# Side-chain requirements of a minibinder against 4-carboxy-2-hydroxymuconate-6-semialdehyde dehydrogenase

The target was the bacterial enzyme 4-carboxy-2-hydroxymuconate-6-semialdehyde dehydrogenase, or possibly one domain of it.

Target sequence: MGKKICVIGGGRWGQNHIRTLFQIGNLAGIVETNQQRLEELLEPYPVKGFTELDDAIQQGFDGYILATPAETHYPVGKKLLEKGLNVLIEKPMALSSEHSRHLVELAGQTGARLMVGHLLLFHPAIKKIKEVIKSGKIGRLYYIYSTRLNLGTVRTEENVFWSFAPHDISILDYFIGRPATKIEAKGAKFLQDKIYDVTIAQFTYPGNVHAHIFVSWLHPFKEQRLVVVGSQGMVSFDDSSLDKNILYYNKHIDWVEGKPVKVEQPDEIIVYDKAMPLTEELKYFVNNLDQKIEFASGKTGHEVVKVLETVQELISKNE

The binder was a 64-residue minibinder with two helices joined by a loop.

Starting sequence: MEEIEAKYQAKMDPLKEVRKKLVEKHKDDDDPDVNTILWEEMFEYASPVDAEFKRLVAEWKKNN

Modelled complex:
């Protein structure tokens, strides 16, 4: 018997969850406060519809997807977790680390499964790059950087780092597996008095590992690039590219008689199994409702919110 | 190995037009995760090409 999942929120992103759960056979309910939108959704997805969250809670679904705006994540998540109901909360998990900590505590107290929608952790390219790092193919990890850049998607209620960086923070945590020992950040405001349009955050980790995240919604082209640099090789992946290739650069610097020497071999495409990230995320949620969720967990989501807050404080101090 | 990569690129090149149409379909979607949705919409078109490439690379590595 398949697990029965209810999606809370039928907006653009929520509709991706609805479609995907329907395709894998687990969609059982939709909560959408706009009656017309709910009726439109129930035509292609003939499941139980609700305009009130409390009615969906009374149905007792096996799990809930919370895909409403970020300000609802804490109050709605709290309501679900207090009742011991399993939930996947879309990123950001909450708008403060105090709230995200409380959600983790509630899940622990009630035994509810709590997962956070850090979708790119389920991207097969991201998983493959982790394997490449772990295999020793790049040698010792030196640094990682990522960019998430476009023109548009300007928000009036949150800065660019909160909007764009949650995925990049979660990827760094996944790759490195240890907390940063130092965080530095700078940002700039151009379009609005109080909203940062560009931010760079620099991270230092044990073992002299470094990273930075560069985000901007004021940039001439779209780029979602990840670069990993090691002592024996380097990897690049641009999620905005057509072919989604992972490129391995078989390059490094040796020291011969005190002089730096470039050592190069031909570049390589790293082959990886393609998969549909949202499908894999939702299968993971569905398949782990009866056990502890340790990947993309509430605890790791709380760590992401802590980094978001720390960077926000740092860019404010450096005004 | 260069021949295998060239064959892959030649089969991926026609899919650029499919992706352009899908990008245009989503041009007003400002959700930062839209790239993942585009990935999933492209999956059906790209996955046979990717599977063949993976097979050819495995065969090449076995023989070299």
């Amino acid at each position: 018997m398949g697990k029965k999942i209810c999606v809370i929120g039928g907006g653009r992103w929520g509709q991706n969850h609805i479609r995907t759960l329907f395709q894998i056979g687990n969609l059982a309910g939709i909560v959408e406060t706009n009656q017309q939108r709910l009726e439109e959704l129930l035509e292609p997805y003939p499941v139980k519809g609700f305009t009130e969250l409390d009615d969906a809670i009374q149905q007792g679904f096996d799990g809930y997807i919370l895909a409403t705006p970020a300000e609802t994540h804490y109050p709605v998540g709290k309501k679900l977790l207090e009742k011991g109901l399993n939930v996947l909360i879309e990123k950001p998990m909450a708008l403060s680390s105090e709230h995200s900590r409380h959600l983790v505590e509630l899940a622990g107290q009630t035994g509810a499964r709590l997962m956070v929608g850090h979708l790119l952790l389920f991207h097969p390219a991201i998983k493959k790059i982790k394997e490449v790092i772990k295999s020793g193919k790049i040698g010792r990890l030196y640094y990682i950087y990522s960019t998430r850049l476009n023109l548009g998607t300007v928000r009036t209620e949150e800065n660019v780092f909160w909007s764009f960086a949650p995925h990049d923070i979660s990827i760094l945590d996944y790759f490195i597996g240890r907390p940063a020992t130092k965080i530095e950040a700078k940002g700039a405001k151009f379009l609005q008095d109080k909203i940062y349009d560009v931010t760079i955050a620099q991270f230092t980790y044990p073992g002299n590992v470094h990273a930075h995240i560069f985000v901007s919604w004021l940039h001439p082209f779209k780029e979602q690039r990840l670069v990993v640099v090691g002592s024996q090789g380097m990897v690049s992946f641009d999620d905005s590219s057509l072919d989604k290739n992972i490129l391995y650069y078989n390059k490094h610097i040796d020291w011969v008689e005190g002089k730096p020497v470039k050592v190069e071999q031909p570049d390589e495409i790293i082959v990886y199994d393609k998969a549909m990230p949202l499908t894999e995320e939702l299968k993971y949620f569905v398949n782990n409702l009866d056990q502890k969720i340790e990947f993309a967990s509430g605890k790791t989501g709380h760590e992401v919110v802590k980094v978001l807050e720390t960077v926000q404080e740092l860019i404010s101090k450096n005004e | 190995m260069e021949e295998i990569e060239a064959k892959y690129q030649a089969k991926m090149d026609p899919l650029k037009e499919v992706r352009k149409k899908l990008v245009e379909k989503h041009k007003d979607d400002d959700d930062p995760d839209v790239n993942t949705i585009l990935w999933e919409e492209m999956f059906e078109y790209a996955s046979p090409v990717d599977a063949e490439f993976k097979r050819l690379v495995a065969e090449w590595k076995k023989n070299n």

The site on the target combined helical residues, including Trp13, Leu119 and His167, with loops around Thr153, Lys222, Leu242 and Lys274. It thus offered nonpolar surfaces interspersed with charged groups.

All structures and binding outcomes described here came from computation, and none was measured. Each candidate was made from the best design so far, the incumbent, and compared with it.

## 1. Positions 9 and 33

The first candidate changed binder glutamine 9 to leucine and aspartate 33 to histidine. Gln9 had only grazed target Asp243. Asp33 had rested against target Trp13, Leu119 and His167, hydrogen bonding to the last, near the similarly charged Glu90.

The modelled interaction was essentially unchanged, and the starting design was kept. The candidate could not be placed reliably, so any relief of charge repulsion remained unverified.

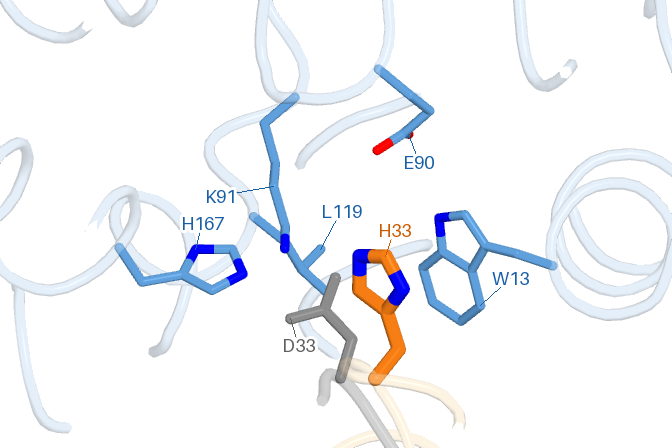
Aspartate 33 to histidine, with the old side chain in gray, the new in orange, and target Trp13, Glu90, Lys91, Leu119 and His167 in blue. Here and below, any dashes link polar atoms that lie close in one sampled model; some don't hold up in repeat predictions, and the text doesn't count them.

## 2. Positions 53 and 54

In the binder's second helix, phenylalanine 53 was changed to isoleucine and lysine 54 to leucine. Both had touched target Val271, with Phe53 also reaching Ile269 and Lys54 forming a salt bridge to Asp273.

This candidate was expected to be a weaker binder and was discarded. Its placement was uncertain, although losing the aromatic ring, the charge pair or both may have contributed.

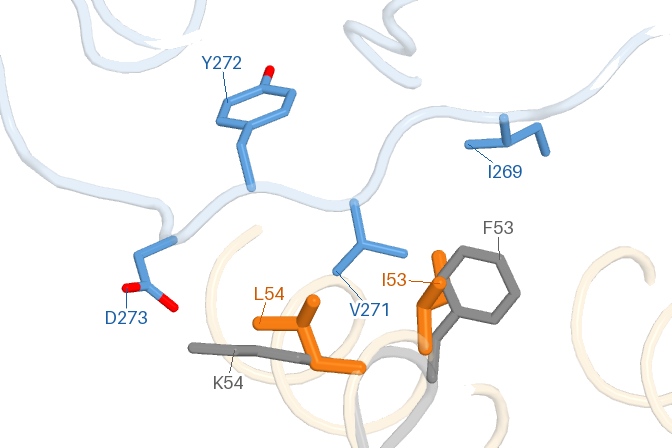
Phenylalanine 53 to isoleucine and lysine 54 to leucine, overlaid on the earlier pose beside target Ile269, Val271 and Asp273.

## 3. Positions 30 and 35

Binder aspartate 30 was changed to tyrosine and asparagine 35 to histidine. Asp30, in the loop, had met target Thr153 through packing and a backbone hydrogen bond, while Asn35 had hydrogen bonded to target Lys222 and Gln224.

The modelled interaction weakened, and neither substitution was retained. No dependable structure emerged, but the bulkier rings may have fitted poorly where small polar groups had been.

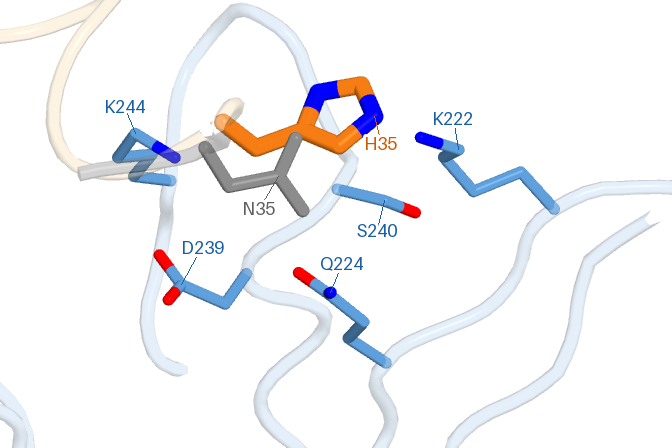
Asparagine 35 to histidine, shown with target Lys222, Gln224 and Asp239.

## 4. Positions 31 and 50

This candidate changed binder aspartate 31 to glutamate and aspartate 50 to alanine. Asp31 had brushed target Trp13 from the loop, and Asp50 had formed a salt bridge with target Lys274 from the second helix.

Weaker binding was predicted, so the incumbent stood. Alanine could not have preserved the salt bridge, but without a trustworthy pose or separate substitutions the cause remained open.

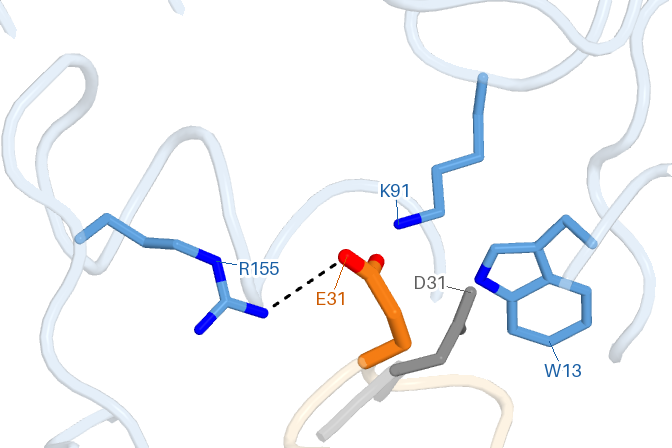
Aspartate 31 to glutamate, shown with target Trp13, Lys91 and Arg155.

## 5. Positions 19 and 61

Binder arginine 19 was changed to lysine and lysine 61 to arginine. Arg19, in the first helix, had lain against target Leu242, whereas Lys61 had no consistent partner.

The candidate was expected to bind about as well as the incumbent and was not adopted. Its pose was unresolved, although little effect was consistent with exchanges that preserved charge.

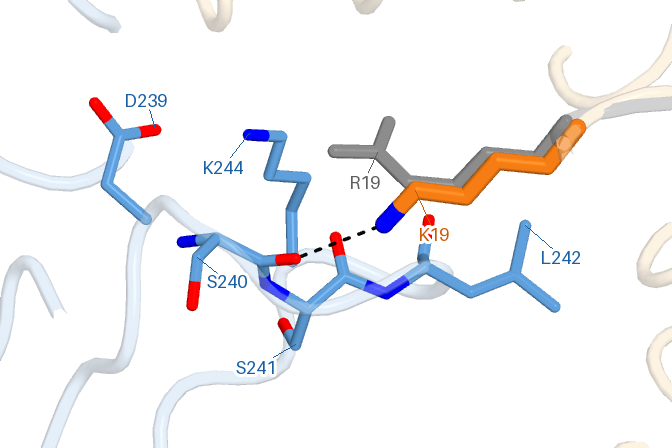
Arginine 19 to lysine, shown with target Ser240, Leu242 and Lys244.

## 6. Positions 35 and 43

In the binder's second helix, asparagine 35 was changed to aspartate and phenylalanine 43 to arginine. Asn35 had hydrogen bonded to target Lys222 and Gln224, and Phe43 had covered target Lys274, Ala275 and Met276.

The modelled interaction grew stronger, and this candidate became the incumbent. Asp35 kept the bond to Gln224 and formed a salt bridge with Lys222, while Arg43 lay along Lys274 and Met276. Binder Trp39 gained contact with target Pro124 but lost a hydrogen bond to the Ala275 backbone. Adding a complementary charge without extra bulk plausibly helped, although neither substitution was tested alone.

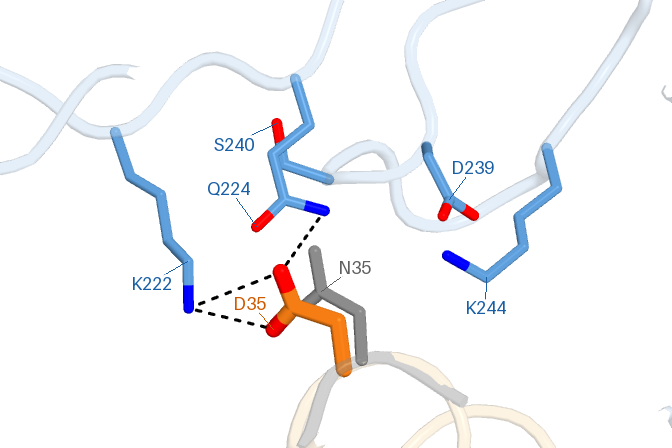
Asparagine 35 to aspartate, shown with target Lys222, Gln224 and Ser240.

## 7. Positions 19 and 44

Binder arginine 19 was changed to tyrosine and glutamate 44 to phenylalanine. In the incumbent, Arg19 had touched target Leu242 and hydrogen bonded to the Ser240 backbone. Glu44 had made no lasting contact.

This candidate was expected to be a much stronger binder, and both substitutions were carried forward. Tyr19 stayed against Leu242, and Phe44 reached target Gln23 and Met276. The binder also shifted, bringing its Lys20 and Val23 onto Leu242 and its Lys27 into a backbone hydrogen bond with target Asn150, while contacts near its amino terminus were lost. Greater burial of nonpolar surface was a likely reason, though the effects of the two rings and the shift could not be separated.

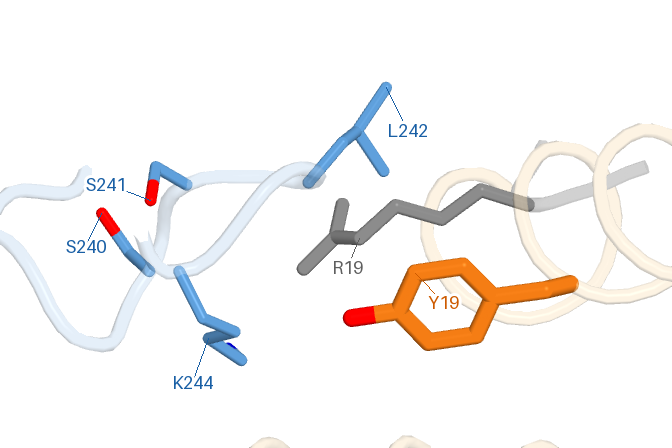
Arginine 19 to tyrosine, shown with target Ser240, Ser241, Leu242 and Lys244.

## 8. Positions 30 and 41

The next candidate changed binder aspartate 30 to leucine and glutamate 41 to glutamine. Asp30 had contacted target Asn150, Gly152, Thr153 and Phe164, with a hydrogen bond to the Thr153 backbone and a salt bridge to Arg155. Glu41 had paired with target Arg19.

Predicted binding strengthened, making this the new incumbent. Leu30 retained the packing and extended it to target Val154 and Trp217, while Gln41 still touched target Arg19. Binder Tyr19 gained a hydrogen bond to target Lys244, although hydrogen bonds elsewhere lapsed. Since both salt bridges were gone, a better nonpolar fit at position 30 may have outweighed them, but its contribution was not isolated.

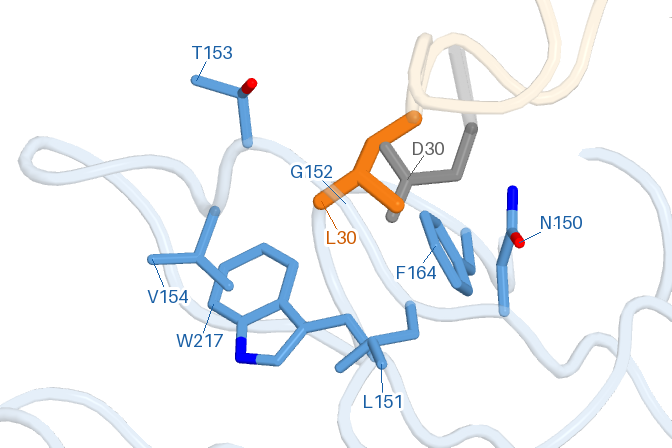
Aspartate 30 to leucine, shown with target Asn150, Thr153, Val154, Phe164 and Trp217.

## 9. Positions 30 and 43

Binder leucine 30 was changed to threonine and arginine 43 to tyrosine. Leu30 had occupied the pocket formed by the target's Asn150 loop, Phe164 and Trp217. Arg43 had lain against target Lys274 and Met276, hydrogen bonding to the Lys274 backbone.

The modelled interaction became far weaker, and the incumbent remained. Thr30 touched only target Gly152, while Tyr43 met Lys274 and Ala275 without the hydrogen bond. The salt bridge from binder Asp33 to target Lys91 also disappeared. Threonine was probably too short and polar for the pocket, although the tyrosine may have shared responsibility.

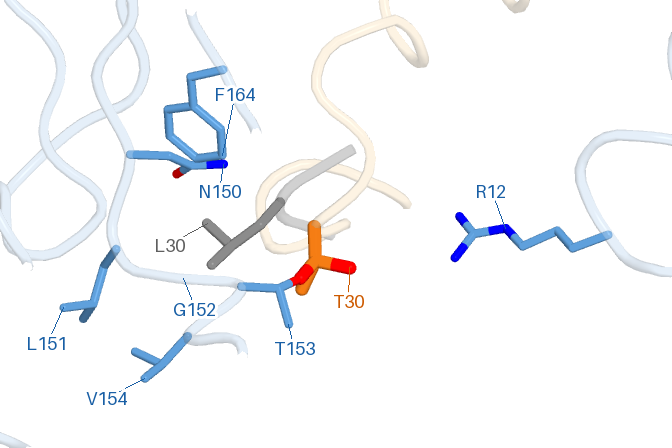
Leucine 30 to threonine, shown with target Asn150, Gly152, Val154 and Phe164.

## 10. Position 47

A single substitution changed binder serine 47 to asparagine. The serine, in the second helix, had not engaged the target consistently.

The result was expected to be a stronger binder and replaced the incumbent. Asn47 hydrogen bonded to the backbone of target Lys274, while binder Arg43 gave up its own bond to that backbone. The longer amide apparently spanned a gap that serine could not, and may have been a better-placed partner than the flexible arginine.

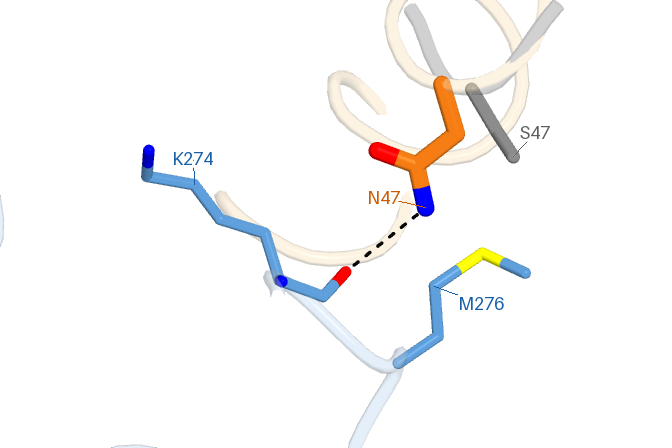
Serine 47 to asparagine, shown with target Lys274 and Met276.

## 11. Positions 39 and 47

Binder tryptophan 39 was changed to tyrosine and asparagine 47 to aspartate. Trp39 had nestled among target His123, Pro124, Lys244, Lys274 and Pro277, and Asn47 had bonded to the Lys274 backbone.

A weaker modelled interaction led to rejection. Tyr39 kept only Lys244, and Asp47 scarcely reached Lys274, while contacts around the binder's loop rearranged. Either substitution could have been costly, since the smaller ring covered less surface and aspartate lacked asparagine's hydrogen bond donor.

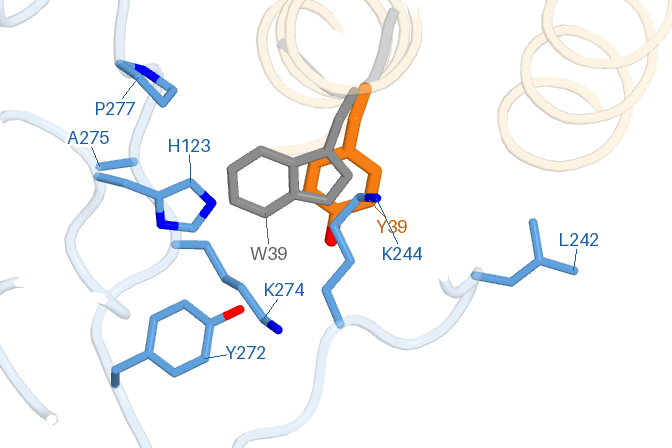
Tryptophan 39 to tyrosine, shown with target His123, Lys244, Lys274 and Pro277.

## 12. Positions 40 and 41

This candidate changed binder glutamate 40 to tyrosine and glutamine 41 to tryptophan. Glu40 had lain against target Met276, Pro277 and Leu278, hydrogen bonding to the backbones of Leu278 and Thr279 and to the Thr279 side chain. Gln41 had touched target Arg19.

It was expected to be a far weaker binder and was set aside. No reliable pose was obtained. Removing the carboxylate probably broke its hydrogen bond network, and the large rings may also have crowded the interface.

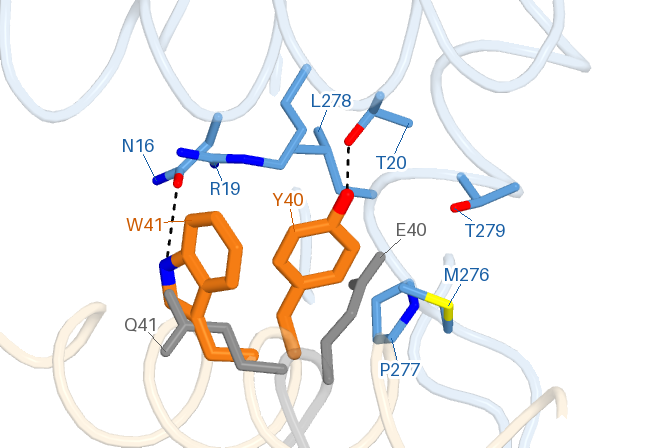
Glutamate 40 to tyrosine and glutamine 41 to tryptophan, shown with target Arg19, Met276, Leu278 and Thr279.

## 13. Position 40

Binder glutamate 40, the hydrogen bond partner of target Leu278 and Thr279, was next changed to lysine on its own.

Predicted binding fell sharply, and glutamate was retained. Although the candidate's placement was unclear, this substitution isolated position 40. Backbone amides near the start of a helix generally favor an anionic acceptor, which would explain why neither lysine nor tyrosine appeared to serve.

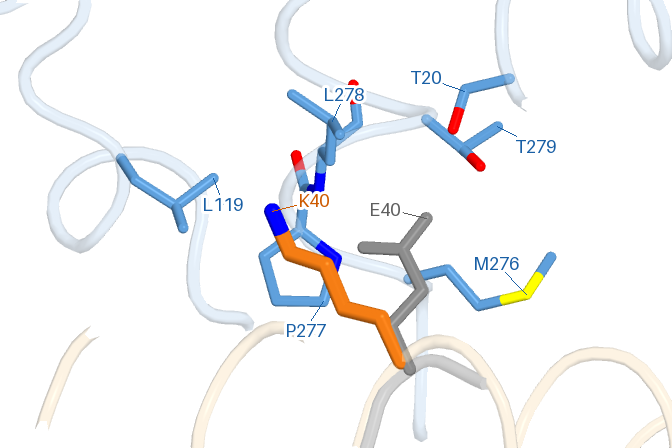
Glutamate 40 to lysine, overlaid on the earlier pose beside target Pro277, Leu278 and Thr279.

## 14. Positions 30 and 47

Binder leucine 30 was changed to phenylalanine and asparagine 47 to aspartate. Leu30 had filled the pocket beside target Phe164 and Trp217, while Asn47 had bonded to the target Lys274 backbone.

The modelled interaction weakened greatly, leaving the incumbent in place. Phe30 touched only target Gly152 and Thr153, and Asp47 merely skimmed Met276. The ring may have been too large or rigid for the pocket, compounding the loss of the hydrogen bond at position 47.

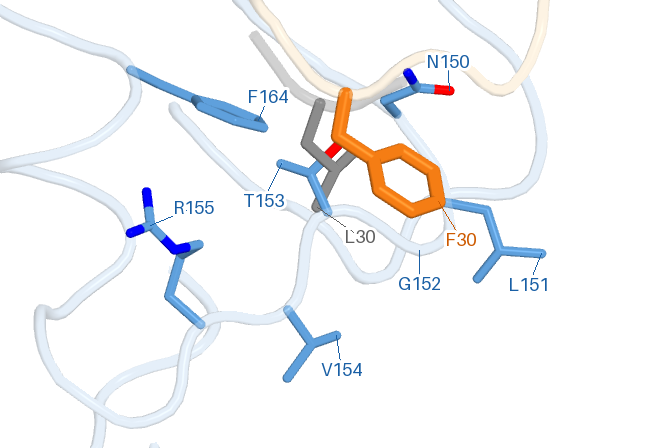
Leucine 30 to phenylalanine, shown with target Gly152, Thr153, Val154 and Phe164.

## 15. Positions 36 and 43

In the binder's second helix, threonine 36 was changed to methionine and arginine 43 to tyrosine. Thr36 had sat against target Leu119, Leu120 and Pro277, and Arg43 against Lys274 and Met276.

Much weaker binding was expected, and both substitutions were dropped. Met36 added target His123 to the existing contacts, but Tyr43 lost Met276, and binder Val23, Lys27 and Pro32 also lost contacts. Methionine may have wedged the surfaces apart. However, both candidates carrying Tyr43 fared very poorly, so the tyrosine was also a plausible cause.

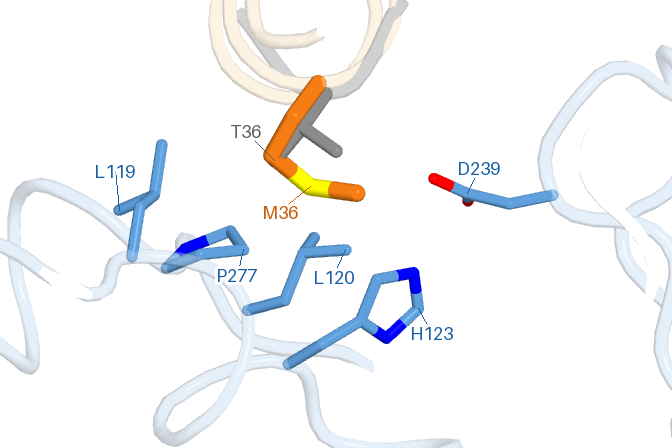
Threonine 36 to methionine, shown with target Leu119, Leu120, His123 and Pro277.

## 16. Position 20

Binder lysine 20 was changed to isoleucine. The lysine had leaned on target Leu242 from the first helix.

The modelled interaction held about level, and the incumbent was kept. Ile20 touched the same leucine, suggesting that the hydrocarbon portion of lysine already supplied what this contact needed.

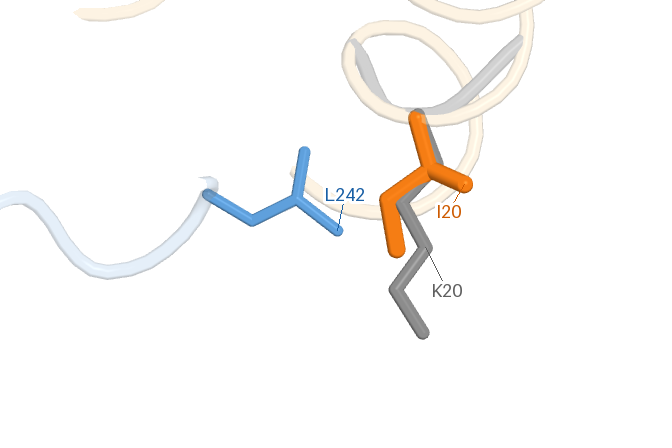
Lysine 20 to isoleucine, shown with target Leu242.

## 17. Position 47

Binder asparagine 47, which had hydrogen bonded to the target Lys274 backbone, was changed to methionine.

This candidate was expected to be a weaker binder and was not kept. Met47 settled against target Met276, binder Arg43 recovered its bond to the Lys274 backbone, and binder Lys27 lost its bond to target Asn150. Together with the serine and aspartate results, this suggested a preference for a hydrogen bond donor of suitable reach.

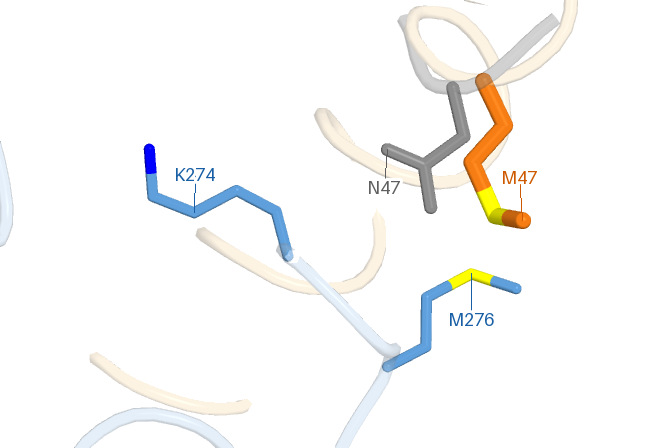
Asparagine 47 to methionine, shown with target Lys274 and Met276.

## The resulting design and the target's preferences

The best design was candidate 10, which was expected to be a far stronger binder than the starting design. It carried the substituted residues Tyr19, Leu30, Asp35, Gln41, Arg43, Phe44 and Asn47, and its interface was predicted with confidence.

Final sequence: MEEIEAKYQAKMDPLKEVYKKLVEKHKDDLDPDVDTILWEQMRFYANPVDAEFKRLVAEWKKNN

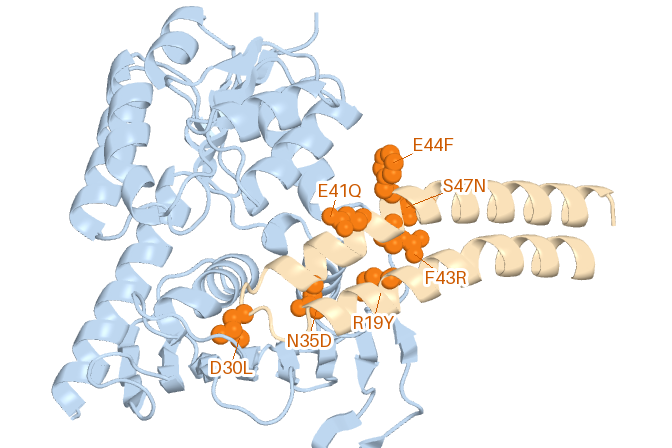
The final complex, with the target in pale blue, the binder in pale orange and side chains that differ from the start as orange spheres.

The predictions favored an interface carried by the binder's loop and the adjoining part of its second helix. The clearest evidence, from single substitutions, supported polar groups matched to the target backbone: a carboxylate at position 40 for Leu278 and Thr279, and a neutral amide at position 47 for Lys274.

Paired substitutions suggested a medium aliphatic residue at binder position 30, a small acid at 35 facing target Lys222, and tryptophan at 39. They also supported aromatic rings at 19 and 44, against target Leu242 and Met276 respectively, and were consistent with compact threonine at 36, glutamine at 41 and arginine at 43. Position 20 accepted either lysine or isoleucine.

The predictions argued most directly against reversing the charge at position 40 or placing methionine at 47. With less certainty about individual causes, they also disfavored threonine or aromatic rings at 30, a smaller ring at 39, bulky rings at 40 and 41, tyrosine at 43 and aspartate at 47.